Designing a minibinder against an inositol monophosphatase family protein

The target is an inositol monophosphatase family protein from Micrococcales, possibly a single domain of it. Its binding site comprises the strand at the start of the chain, neighboring strands and loops, and a helical patch.

Target sequence: GTMIALAIDGVPRLGVVSAPALGRRWWAAAGHGAWTATAGEPKRLAVSSIDSLDDASACFQSIAQWDAAGRLPALVALTRRVWRDRAYGDVWSYMLLAEGRLEMVAEFGVKEYDIAAAVAIVSEAGGRFTSFDGAETISARSTLATNGILHDAFLDLLHSPDAAHQPHDDQPSEPAR

Starting binder, 64 residues: MKFIEFIIEDENGSTAYIATNEKGDIFFMKSSNPPDPDLIRELAEIAYSKAVKPPLKIDFELLE

Predicted starting complex, target first:
Amino acid sequence: GTMIALAIDGVPRLGVVSAPALGRRWWAAAGHGAWTATAGEPKRLAVSSIDSLDDASACFQSIAQWDAAGRLPALVALTRRVWRDRAYGDVWSYMLLAEGRLEMVAEFGVKEYDIAAAVAIVSEAGGRFTSFDGAETISARSTLATNGILHDAFLDLLHSPDAAHQPHDDQPSEPAR
Amino acid sequence: MKFIEFIIEDENGSTAYIATNEKGDIFFMKSSNPPDPDLIRELAEIAYSKAVKPPLKIDFELLE
């Protein structure tokens, strides 16, 4: 597959995800919406309107990512609160979010070129993106992408006392959220 | 306007291309089967023209 993005002032404003093995493409440009197509007319993407964590589907990508980041307690808090949790992988999770089929994706250890296209597409589909700690950047090596409505609720859940960092970290996580 | 280009290969064999201009605009591409570098330059120009509408010439090179 291929991912393409253009970021202006640090913000991804154009994104293309091409998955030829799936026969799928997703794309977005700022002010022009987010779209997907297989073989027919493009269809507009929109994130879900789910407004309760009890009804949300969340994707955590892999347990190993959260463990390496010292965030296993946050993953446990997530799985206890949401309706469903899944471990997809790669950009596919973000495309499901943009299609309204998930409410949240979070992961760690990612670089700008791994996520910039997804950020543009999710944003134009009406979603919201930050780092895991709530910073509006693609450069923090972590992600929290949501349907927008639930973004602050997920931040509160993932950084609650029950979700605190494990003690084996030498330093606190990033500065206060 | 000039673009500064970086090419990075990850441990999985995917190639990442990063190009930036003097304004700090950044083109990202990651592909497990990347096209010819001349085509990558054309894609970056098209992406940039659709997002910011500049007349650009882009030259890509391997990251040092």

The binder's third strand pairs with the target's first through backbone hydrogen bonds to target G1, M3, A5 and A7. Side chains on one face reach target E112, Y113, D114 and A116 in the helical patch, while those on the other meet target T2 and I4. All structures and binding effects here come from prediction rather than measurement. Each mutant is made from, and compared with, the best binder so far, called the template.

1. Binder F28 lies against target A5, E112, Y113, A116 and I138, and binder A47, in the helix, rests on target L14. What does F28H + A47K do?

Result: The mutant comes out behind in the prediction, with no reliable placement on the target. Putting polar or charged groups into two largely nonpolar contacts is a plausible cause.

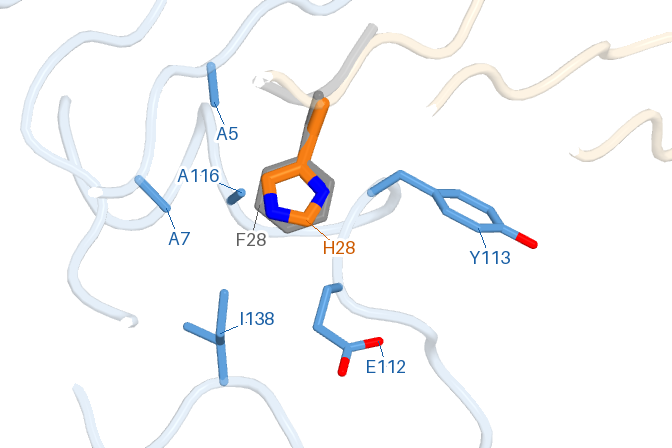
F28H among target A5, E112, Y113, A116 and I138, with the old side chain gray, the new one orange and target residues blue. Dashes in these pictures mark polar contacts in a single prediction; some don't hold up in repeat predictions, and the text doesn't count them.

2. Binder F27 covers target I4, and binder A47 still meets target L14. How does F27V + A47M fare?

Result: It is expected to hurt badly, and the binding arrangement becomes uncertain. Both positions stay hydrophobic, so shape probably matters: valine may be too short, methionine too bulky, or both.

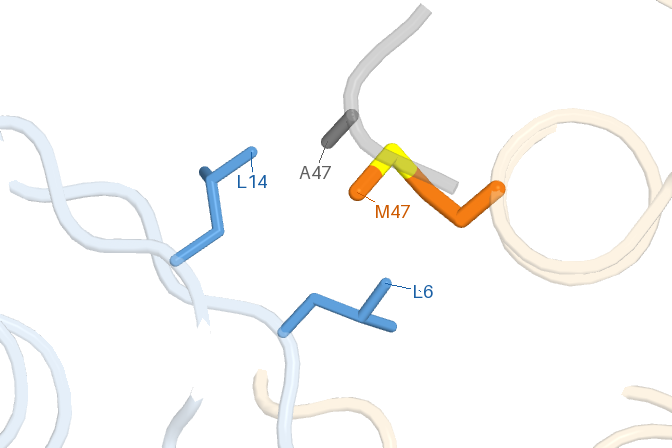
A47M, overlaid on the earlier pose, beside target L6 and L14.

3. Binder I8, on the first strand, only grazes target Y113, which binder F28 also contacts. What follows from I8F + F28Y?

Result: The pair is expected to help, and this mutant becomes the template. Binder F8 now lies against target Y113, while binder Y28 keeps the old ring's contacts and backbone bond. Fuller aromatic packing around the target tyrosine may explain the gain, though neither mutation is tested alone.

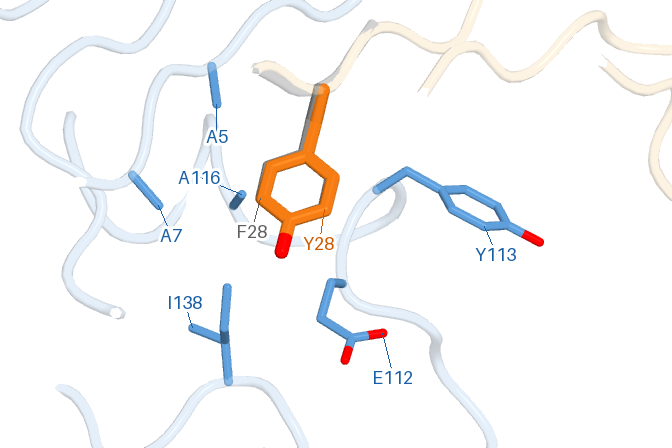
F28Y among target A5, E112, Y113, A116 and I138.

4. Binder S31, on the pairing strand, hydrogen bonds to target T2, and binder A51, in the helix, touches target L6. What about S31L + A51Y?

Result: The prediction puts it behind the template. Leucine still touches target T2 but has no hydroxyl to bond with it, and the tyrosine finds no stable partner. The missing hydrogen bond is a likely cost.

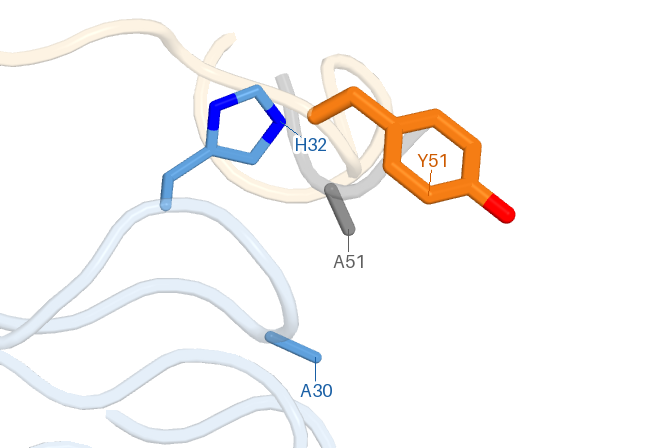
A51Y near target A30 and H32, with the old binder overlaid on the new pose.

5. Binder A51 meets target L6. In the binder's tail, L56 touches target L14 and A29, and I58 touches target V16. Where does A51Y + L56S + I58L land?

Result: It comes out ahead in the prediction and becomes the template. Binder Y51 now spreads over target L6, I8 and R13, the serine makes no lasting contact, and binder L58 meets target W27. The same tyrosine lacks a partner in mutant 4, so its value seems to depend on the surrounding sequence.

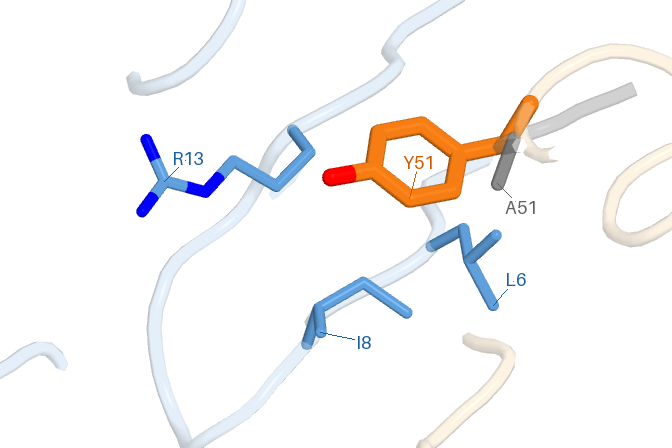
A51Y with target L6, I8 and R13.

6. At opposite ends of the strand pairing, binder I26 bonds to target A7 and binder S32 to target G1. Binder A47 now only brushes target L6 and L14. What does I26A + S32A + A47K bring?

Result: These mutations are expected to hurt. Both backbone-to-backbone bonds survive, but the serine's additional bond to target G1 disappears, and binder Y51 loses target L6. New hydrogen bonds to target D9 and G10 apparently fail to compensate.

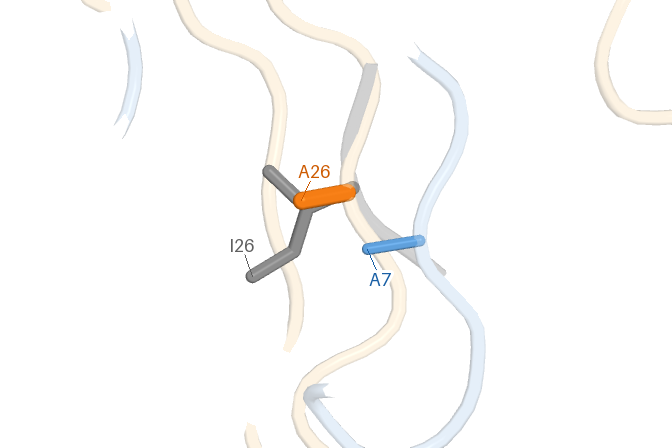
I26A opposite target A7.

7. Binder Y28 sits against the helical patch, and binder S31 bonds to target T2. How does Y28F + S31T compare?

Result: It falls behind in the prediction. Both new residues keep the old contacts, which therefore offer no explanation. The missing tyrosine hydroxyl or threonine's extra methyl group could be responsible.

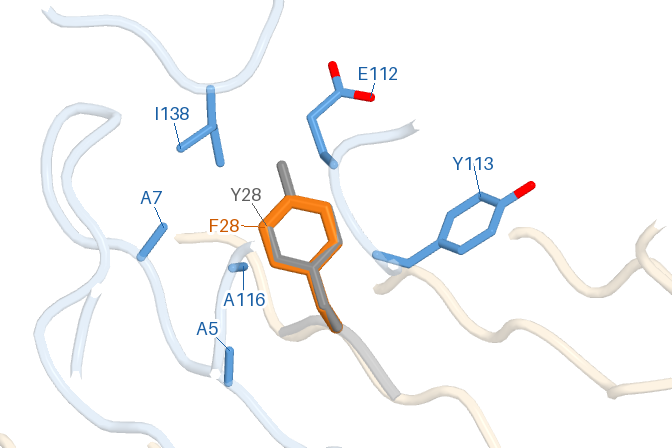
Y28F among target A5, E112, Y113, A116 and I138.

8. In the tail, binder F60 rests on target V16 and binder L63 on target I4. What happens with F60L + L63N?

Result: The change is expected to hurt. Binder L60 meets target H32 instead, and binder N63 merely skims target L14 and V16. The tail probably covers the hydrophobic sheet less well.

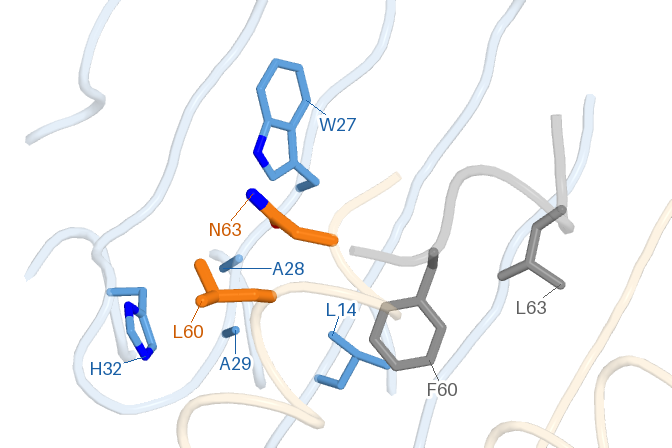
F60L and L63N near target L14, W27, A29 and H32, with the old binder overlaid on the new pose.

9. Binder F27 and F60 contact target I4 and V16, respectively. What comes of F27H + F60M?

Result: This mutant comes out far behind in the prediction, without a trustworthy pose. Histidine keeps a ring but is smaller and more polar, which may suit the hydrophobic surface poorly. The methionine could also contribute.

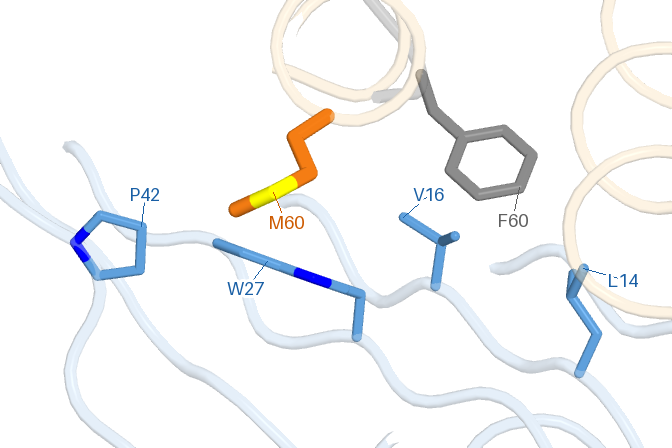
F60M, overlaid on the earlier pose, near target L14, V16, W27 and P42.

10. Binder I26 pairs with target A7, while binder F27 and F60 touch target I4 and V16. How does I26Y + F27V + F60E do?

Result: It is expected to hurt greatly. The backbone bond persists, but valine scarcely reaches target A5 and L6, and glutamate has no steady partner. Strand pairing seems insufficient without the hydrophobic packing beside it.

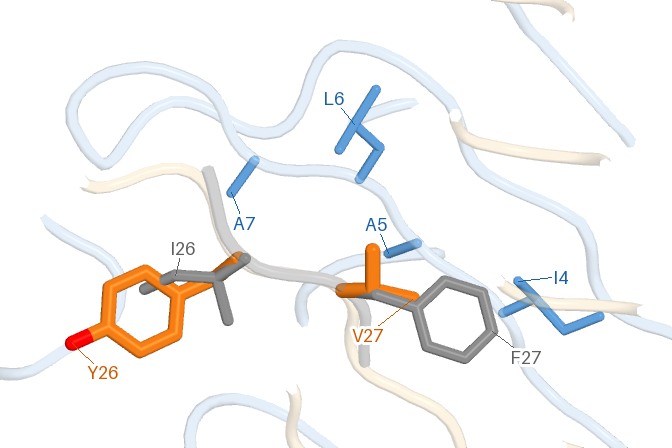
I26Y and F27V along target I4, A5, L6 and A7.

11. Binder D25 leans on target I8, binder F27 covers target I4, and binder Y48, in the helix, grazes target L6. What is the effect of D25A + F27V + Y48I?

Result: The mutant trails the template in the prediction. Alanine and valine make only glancing contacts with the target strand, and isoleucine makes no stable one. Reduced packing likely outweighs a new backbone bond from binder G24 to target D9.

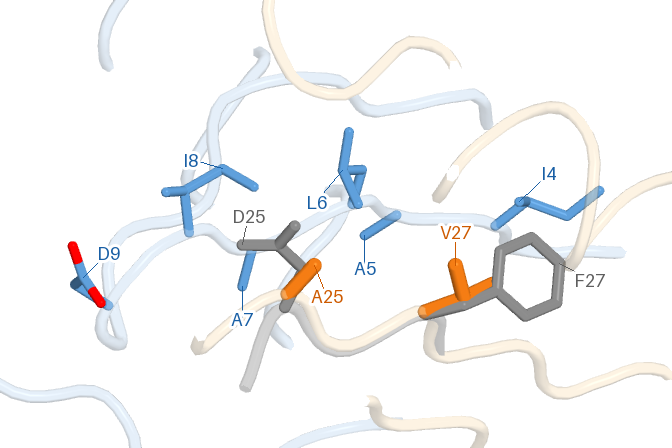
D25A and F27V along target I4 through D9.

12. Binder Y28 contacts the helical patch, while binder K30 touches target M3 and Y113 and forms a salt bridge with target D114. What does Y28F + K30R change?

Result: It is expected to hurt. Both positions keep their contacts, including the salt bridge, although binder M29 loses target T2. Mutant 7 shares Y28F, which hints that the hydroxyl matters without proving it.

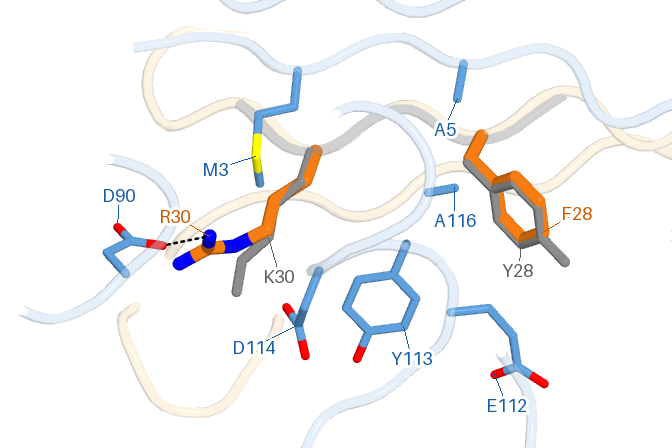
Y28F and K30R with target M3, A5, E112, Y113, D114 and A116.

13. Binder A16, on the second strand, touches target Y113, and binder L62, in the tail, has no regular partner. How does A16V + L62V turn out?

Result: The prediction places it ahead, making it the template. Binder V16 keeps the contact with target Y113 as binder K30 gives it up, and binder V62 remains unengaged. Valine favors strands and offers more nonpolar surface than alanine, so A16V is the likelier contributor, though it is not isolated.

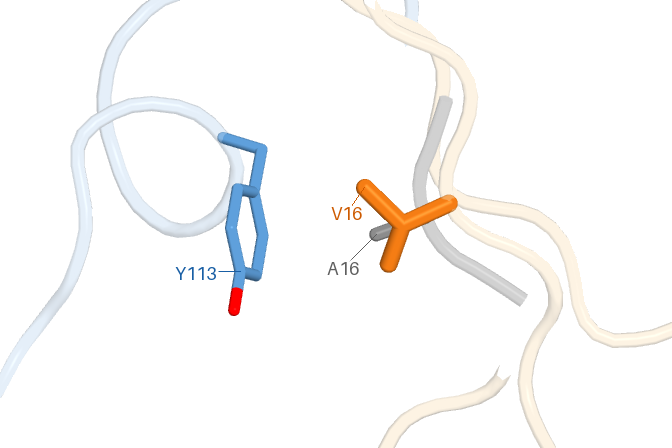
A16V beside target Y113.

14. Binder L43, in the helix, hardly reaches target I4, and binder D59, in the tail, makes no lasting contact. What should we expect from L43V + D59R?

Result: The mutations are expected to help, and both enter the template. Binder V43 fits against target I4 and V16, binder F27 moves from target I4 to L6, and binder M29 and L39 gain contact with target T2. The smaller side chain may let the helix settle better. Binder R59 has no steady partner, but its changed charge could also matter.

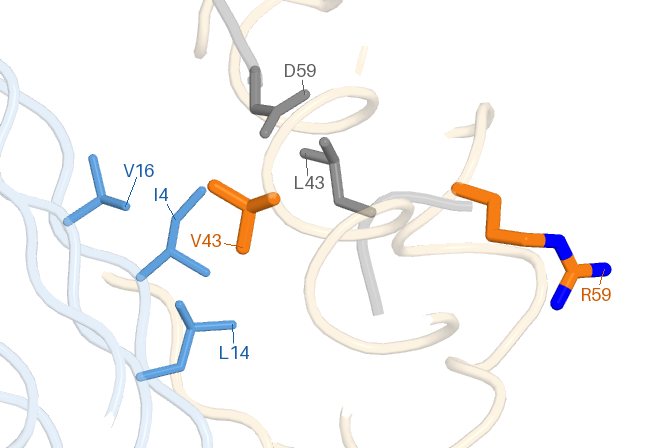
L43V and D59R with target I4, L14 and V16, the old binder overlaid on the new pose.

15. Binder A47 lightly brushes target L6 and L14, and binder F60 now lacks a stable contact. What does A47M + F60D do?

Result: It comes out behind in the prediction. Methionine reaches target I4 and L14, and aspartate forms a salt bridge with target R25. However, the binder shifts: its F27 leaves target L6, and its M29 and L39 leave target T2. Attractive local contacts may come at the price of the overall fit.

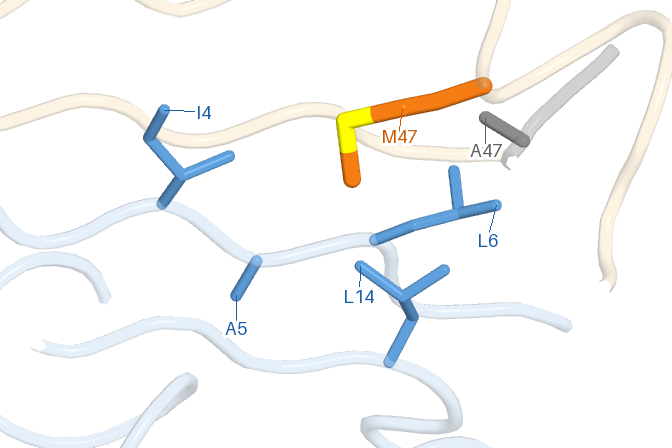
A47M with target I4, A5, L6 and L14.

16. Binder F27 lies on target L6, while binder Y48 has no consistent partner. How does F27V + Y48I fare?

Result: The pair is expected to hurt severely. Valine only skims target A5 and L6, and isoleucine stays unengaged. Every mutant replacing binder F27 falls behind, suggesting that its large nonpolar ring is important, although other mutations always accompany the change.

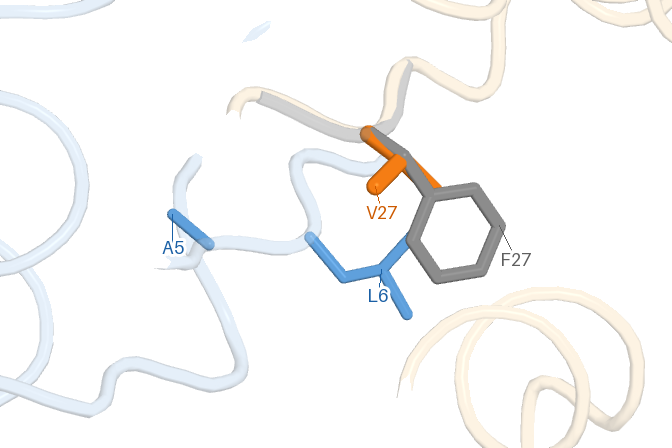
F27V beside target A5 and L6.

17. Binder M29, on the pairing strand, spans target T2 and I4, and binder A47 sits at the edge of target L6 and L14. What about M29I + A47M?

Result: It lands far behind in the prediction. Isoleucine keeps only target I4. Binder M47 reaches target L14 and V16, but binder Y51 loses a hydrogen bond to the backbone of target R13. Shorter reach on the strand and crowding under the helix are both plausible causes.

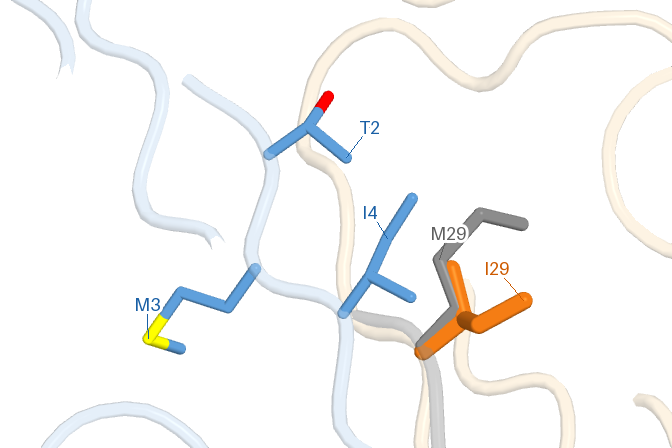
M29I along target T2, M3 and I4.

18. Neither K57 nor E61, in the binder's tail, holds a steady contact with the target. What follows from K57D + E61V?

Result: The mutations are expected to hurt considerably. Neither new residue engages the target, so direct contacts do not explain the outcome. Elsewhere, binder E42 loses its salt bridge with target R25, binder L39 loses target T2, and binder F27 slides from target L6 to I4, suggesting an indirect effect.

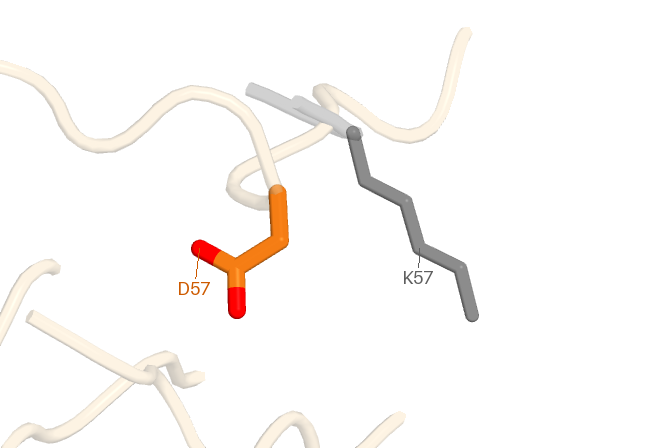
K57D, with the old binder overlaid on the new pose and no target residue close enough to draw.

The best design is mutant 14, which carries I8F + A16V + F28Y + L43V + A51Y + L56S + I58L + D59R + L62V. It comes out far ahead of the start in the prediction, with a confidently modelled interface.

Final sequence: MKFIEFIFEDENGSTVYIATNEKGDIFYMKSSNPPDPDLIREVAEIAYSKYVKPPSKLRFEVLE

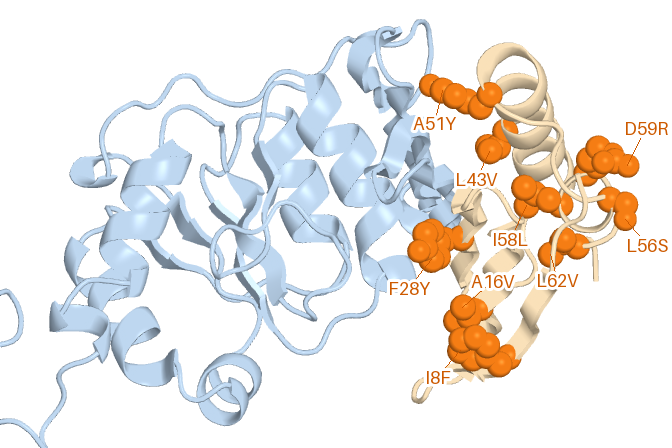
The final complex, with the target pale blue, the binder pale orange and side chains that differ from the start as orange spheres.

The predictions favor a binder whose residues 26 to 32 pair with the target's first strand, with close packing on both faces. On one face, they favor aromatic F8 and Y28 and nonpolar V16 and I18 in the binder, gathered around target Y113, with binder K30 opposite target D114. On the other, they favor the large ring of binder F27 and the long side chain of binder M29 over target L6, I4 and T2. Small serines at binder positions 31 and 32 supply hydrogen bonds to target T2 and G1. In the binder's helix, the preferred pattern is compact V43 and A47, with Y51 reaching target L6, I8 and R13.

Because mutations come in groups, these preferences are inferences. The predictions argue against smaller or polar replacements for binder F27, long side chains at position 47, and giving up Y28 or the two serines. They also counsel care in the tail, where mutants altering binder F60, or K57 and E61, fall behind even when those residues have no steady contact to lose.